A tryptophan stands out on one helix of HPF/RaiA family ribosome-associated protein from Variovorax, its broad aromatic ring set among threonines, a leucine and a serine. This surface is the target for a nanobody. Every structure and effect described here comes from prediction, and real binding may differ.

Target: MEIHINTGNGMENKTTLETWADSEIRRTLGRFSDDVHRIEVHLSDENSGKGGADDKRCVIEAHVTQLPAVAVTHQASSVDEAFRGAESKARRALDSLLGKHKEHRDHTSIRTQPEVLED

Starting nanobody: QVQLVESGGGLVQAGGSLRLSCAASGSISSIGGMGWYRQAPGKQRDFLAVILDDGTTGYADSVKGRFTISRDNAKNTAYLQMNSLKVEDTAVYYCAAYRRGSPSPGYWGQGTQVTVSS

Computed backbone of the complex, before any changes:
Amino acid sequence: MEIHINTGNGMENKTTLETWADSEIRRTLGRFSDDVHRIEVHLSDENSGKGGADDKRCVIEAHVTQLPAVAVTHQASSVDEAFRGAESKARRALDSLLGKHKEHRDHTSIRTQPEVLED
Amino acid sequence: QVQLVESGGGLVQAGGSLRLSCAASGSISSIGGMGWYRQAPGKQRDFLAVILDDGTTGYADSVKGRFTISRDNAKNTAYLQMNSLKVEDTAVYYCAAYRRGSPSPGYWGQGTQVTVSS
């Protein structure tokens, strides 16, 4: 599963943000690696001006083998909240899409709630 | 509250090596990663390397291939191995810790001086 992180021009600390986002995607969406061959993450600051509410945006695109791609968007006041919202949406969309096309999940770790990072 | 204590700084000749250590204490469960930064006189603090608690690493292009970040989870300590040091690497080196789920540093050490002589 390839992971591509794209950060917009208004984003600070690009290397740490990309490292963090890559780690979070592998932790939460890595269980879909048998079916998802590429995930693209786009992080941007929609309003770099003063006091912008929900001005951070995250788009996650999951490219699924032999199925339509999944694309989700979330906006929030911080980059981590925008990312986590989009990540949660992507996880639920992939669960739904792949649950329809598989009778059983054969990877037990996918069924357990993440222990440390999501809440 | 997290406290970070750097060690291992000092004087080294160009081409030499040095290993920095950063011990974390306090609310350790709140830390999702550790990193290293440096600041030369009159310049902004520059990112060098990050290691997350799952072992994922990231490096600034300026130090990739020369510097290696690592972590001992049992000791709550991050290390920066610095090889092939140059005079331009002279700076105060800062340890940073990231709160879990945040890509921005939440805690800083006091810094340790590294001086590279020709």

Numbering runs sequentially along each chain, not by an antibody scheme. At the start, that tryptophan, W20, meets the nanobody's L52 in CDR2 and P103 in CDR3. The nanobody's F47, V50 and Y98 gather around the target's T16, while its D53 and D54 form salt bridges with the target's R27. Each round is compared with the best design so far, the reference.

## Round 1: Y59T

Y59T in CDR2 leaves the modelled interaction about the same, so the reference stays. Tyrosine only grazes the target's T15, and the smaller threonine does likewise. The ring seems to contribute little here.

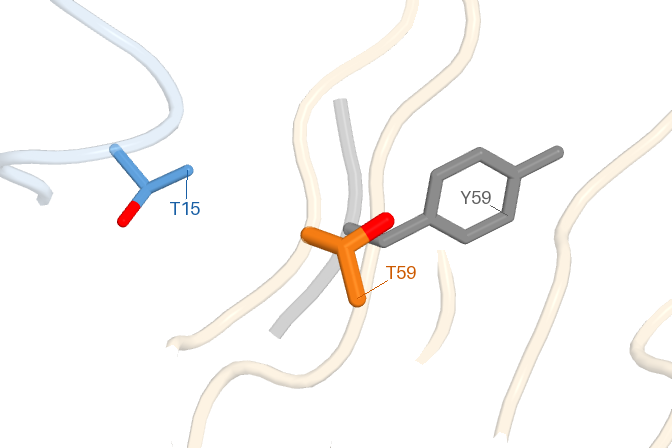
Y59T beside the target's T15, with the old side chain gray, the new one orange and target residues blue. These views use one predicted model apiece and draw its polar contacts as dashes; some don't hold up in repeat predictions, and the text doesn't count them.

## Round 2: G58Y

G58Y, also in CDR2, gives a poorer predicted binder and is dropped. Glycine lies just within reach of the target's T15 and T19. With tyrosine, the complex cannot be placed reliably, so its contacts are unknown. There may be no room for a ring so near the helix.

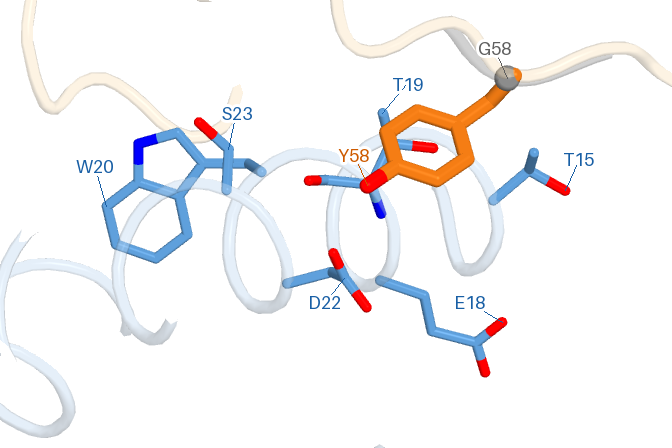
G58Y laid onto the earlier design's pose, with the target's T15, E18, T19, W20, D22 and S23.

## Round 3: Y98L

With Y98L in CDR3, the modelled interaction gets stronger, and this becomes the reference. Both side chains rest against the target's T16, so the contacts alone don't explain the gain. A compact, nonpolar leucine may fit the threonine's methyl group more comfortably.

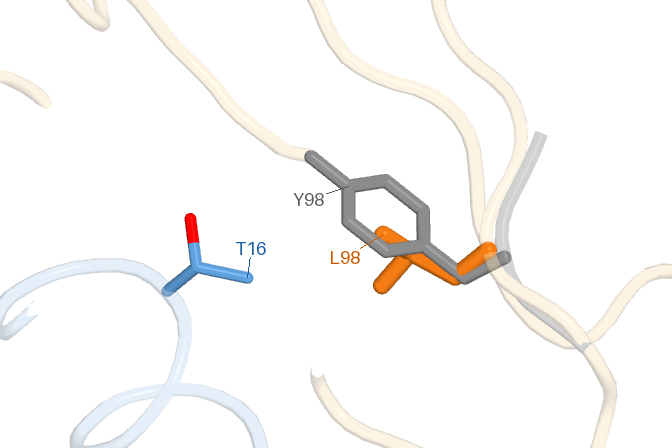
Y98L next to the target's T16.

## Round 4: Y59T and S104E

Y59T returns alongside S104E in CDR3, and the pair is computed to be favorable. Both are carried forward. Position 59 still brushes the target's T15, while glutamate reaches the edge of the target's V79, where serine had no lasting contact. The earlier neutral result for Y59T hints that S104E matters more, but S104E is never tried alone.

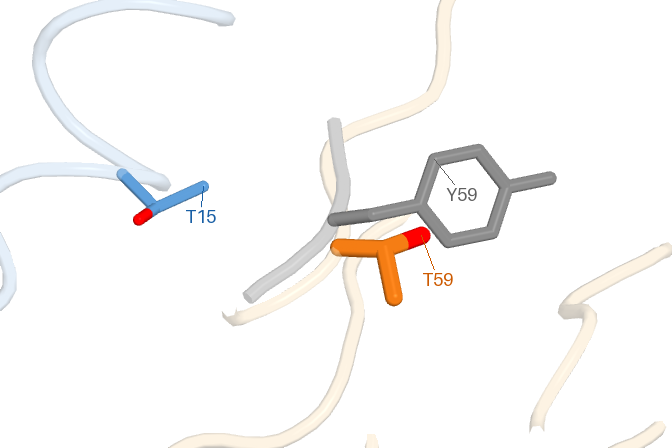
Y59T, one of the two substitutions, near the target's T15.

## Round 5: V50A

V50A in CDR2 makes the modelled interaction much weaker and is discarded. Valine nestles against the target's T16 and T19, roughly a helical turn apart, whereas the alanine variant has no dependable predicted pose. Removing valine's methyl groups probably leaves a gap in the heart of the interface.

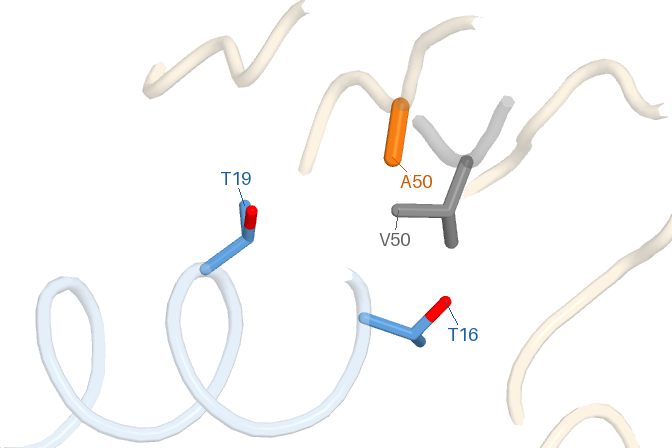
V50A with the target's T16 and T19.

## Round 6: P105V

P105V in CDR3 yields a better predicted binder, the new reference. Proline skims the target's N13, while valine makes no consistent contact at all. Instead, the nanobody's framework residue F47 now leans on N13. The benefit looks indirect, perhaps because the loop settles differently without proline's constraint.

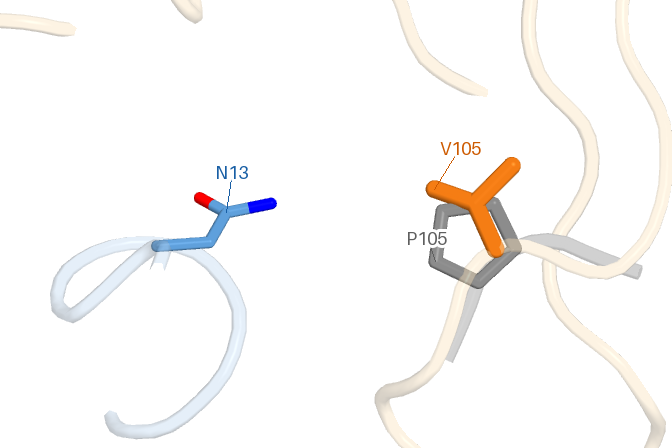
P105V near the target's N13.

## Round 7: L52F

L52F in CDR2 is computed to be strongly unfavorable, and leucine stays. In the reference, leucine lies against the target's T19, and phenylalanine extends that contact to W20 and S23. Elsewhere, though, the nanobody's Y37 loses a hydrogen bond to the target's N13, F47 leaves N13, and L98 leaves the target's T16. The ring may be wedging the rest of the nanobody away.

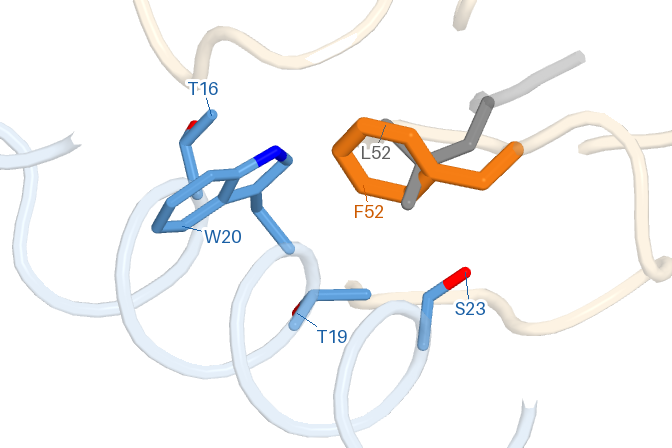
L52F among the target's T16, T19, W20 and S23.

## Round 8: L52Y

L52Y makes a far poorer predicted binder and is set aside. Like phenylalanine, tyrosine spreads beyond the target's T19 to W20 and S23. The nanobody's Y37 and F47 again lose the target's N13, and this time its V50 parts from the target's T16. With or without a hydroxyl, a ring appears too bulky here.

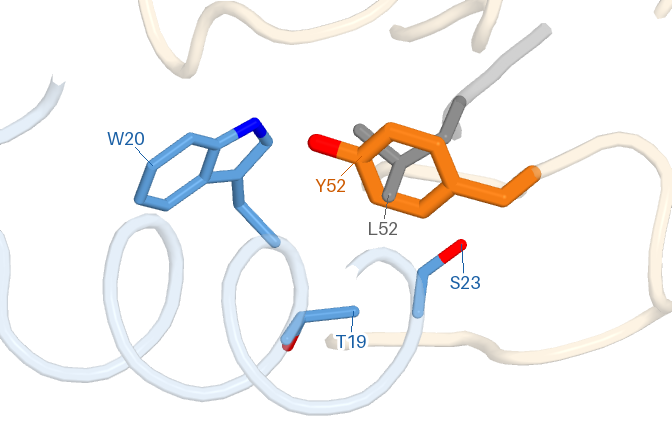
L52Y with the target's T19, W20 and S23.

## Round 9: L52F and D54E

Combining L52F with D54E in CDR2 leaves the modelled interaction much weaker, and neither is kept. Phenylalanine again covers the target's T19, W20 and S23, while the nanobody's L98 loses the target's T16. Glutamate keeps aspartate's hydrogen bond to S23 and presses against that residue, but brings its negative charge near the target's E24. Repulsion is plausible, though L52F alone is already very costly, so the share due to D54E is unclear.

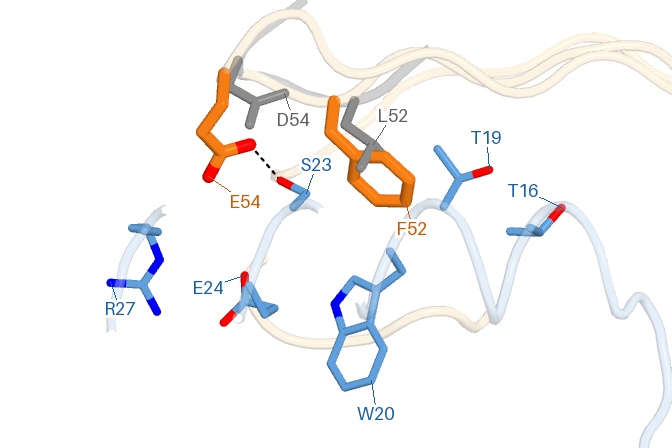
L52F and D54E with the target's T16, T19, W20, S23, E24 and R27.

## Round 10: D53N

D53N in CDR2 is computed to be roughly neutral, and the reference stands. The starting salt bridge to the target's R27 is no longer a stable feature, and neither aspartate nor asparagine holds on to the target. That would explain why removing the charge matters so little.

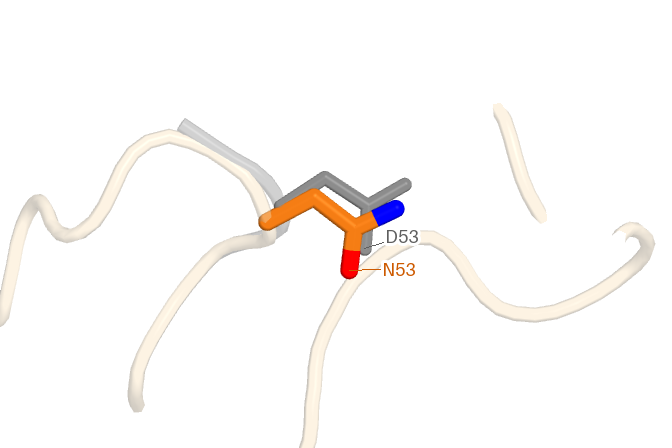
D53N, with no target residue close enough to be drawn.

## Round 11: P103S

The modelled interaction gets weaker with P103S in CDR3, so proline remains. Its ring fits against the target's L17, W20, V79 and D80. Serine keeps L17 and W20, loses V79, and hydrogen bonds to D80 through both backbone and side chain. The nanobody's neighboring S102 also trades its close fit on D80 for hydrogen bonds to D80 and W20. These polar links apparently cannot replace a rigid ring in a largely nonpolar hollow.

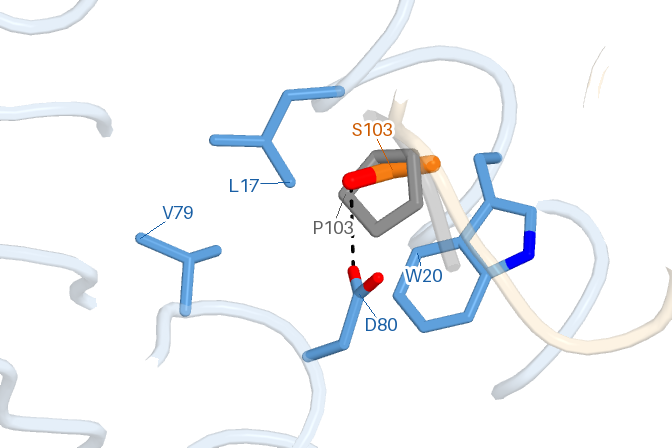
P103S among the target's L17, W20, V79 and D80.

## Round 12: T59N

T59N in CDR2 produces neither a better nor a poorer predicted binder and is not adopted. Asparagine makes the same glancing contact with the target's T15 as threonine, and as tyrosine did earlier. This position appears tolerant.

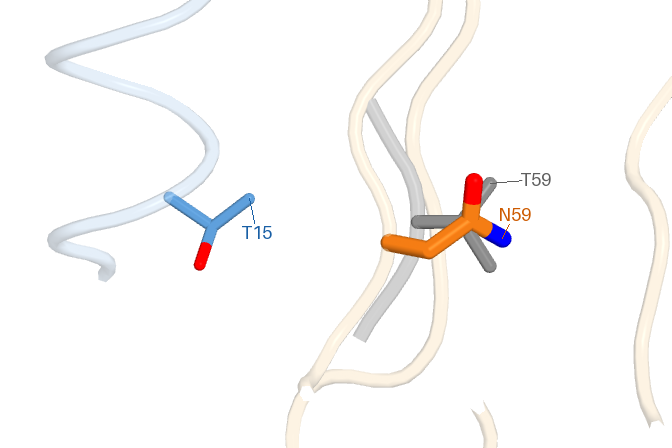
T59N beside the target's T15.

## Round 13: S102A

After S102A in CDR3, the modelled interaction is essentially unchanged, and the reference keeps serine. Both residues sit against the target's D80, which suggests that a small side chain is enough and the hydroxyl is dispensable.

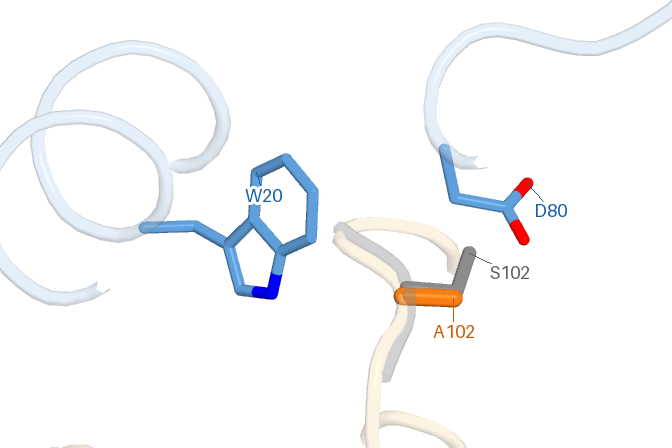
S102A with the target's W20 and D80.

## Round 14: P103Q

P103Q is computed to be highly unfavorable and goes no further. Glutamine retains the target's L17 and W20 but gives up proline's contacts with V79 and D80. The nanobody's S102 switches from packing to hydrogen bonding at D80, and its F47 loses the target's N13. A long, flexible, polar side chain seems a poor stand-in for the compact ring.

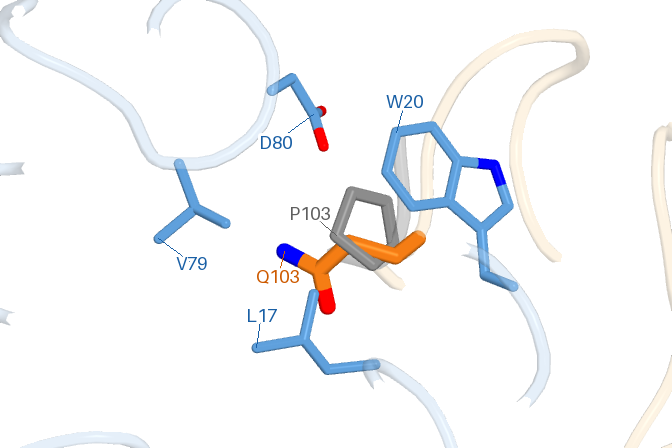
P103Q facing the target's L17, W20, V79 and D80.

## Round 15: P103T

P103T results in a much poorer predicted binder, and the reference holds. Threonine touches the target's L17 and W20 and hydrogen bonds to D80, but misses V79. The nanobody's S102 and F47 change as they did with glutamine. Every replacement tried here loses V79 and disturbs S102, suggesting that proline both fills the hollow and shapes the loop.

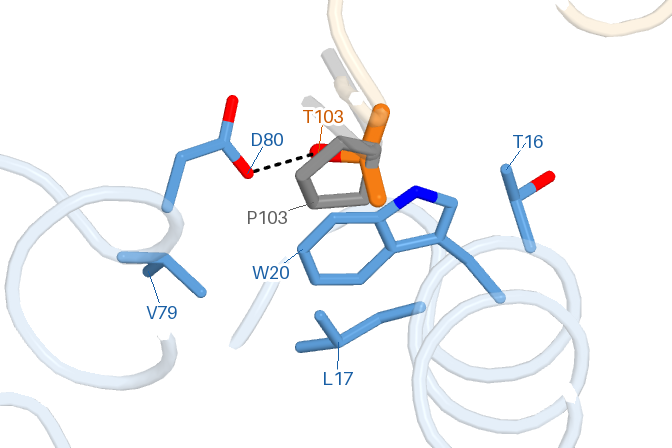
P103T with the target's T16, L17, W20, V79 and D80.

## Round 16: T56N

T56N in CDR2 is computed to be favorable and becomes the reference. Threonine only just reaches the target's T19 and S23. Asparagine settles against T19 and hydrogen bonds to its backbone, as well as to the target's D22 and S23. The nanobody's L52 also regains contact with the target's W20. An amide can both donate and accept hydrogen bonds, which probably suits this polar stretch of helix.

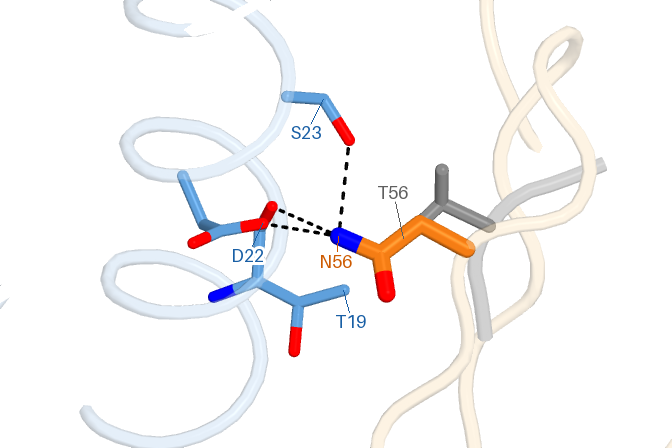
T56N with the target's T19, D22 and S23.

## What this target wants

The best design overall carries T56N, Y59T, Y98L, S104E and P105V. It is a far better predicted binder than the start, with a confidently modelled interface.

Final nanobody: QVQLVESGGGLVQAGGSLRLSCAASGSISSIGGMGWYRQAPGKQRDFLAVILDDGNTGTADSVKGRFTISRDNAKNTAYLQMNSLKVEDTAVYYCAALRRGSPEVGYWGQGTQVTVSS

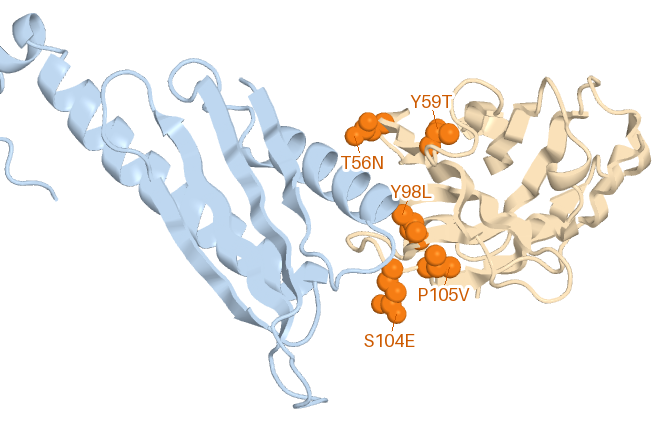
The whole final complex, with the target pale blue, the nanobody pale orange and the side chains that differ from the start as orange spheres.

The predictions favor modest, nonpolar side chains along the target's helix: the nanobody's V50 against T16 and T19, its L52 against T19 and W20, and its L98 against T16, with framework F47 covering T15. In CDR3, they favor proline at 103, tucked against the target's L17, W20 and V79. Beside it, serine or alanine at 102 can meet the target's D80, and the backbone of G101 hydrogen bonds to the target's R84.

Polar groups fit at the rim, where the nanobody's N56 links to the target's T19, D22 and S23, and its D54 also bonds to S23. Positions 53 and 59 tolerate the substitutions tried, and valine is preferred to proline at 105.

The predictions argue against aromatic rings at 52, tyrosine at 58, shrinking V50 and polar replacements for P103. Extra contacts at one position are not expected to help when they cost the close fit around it.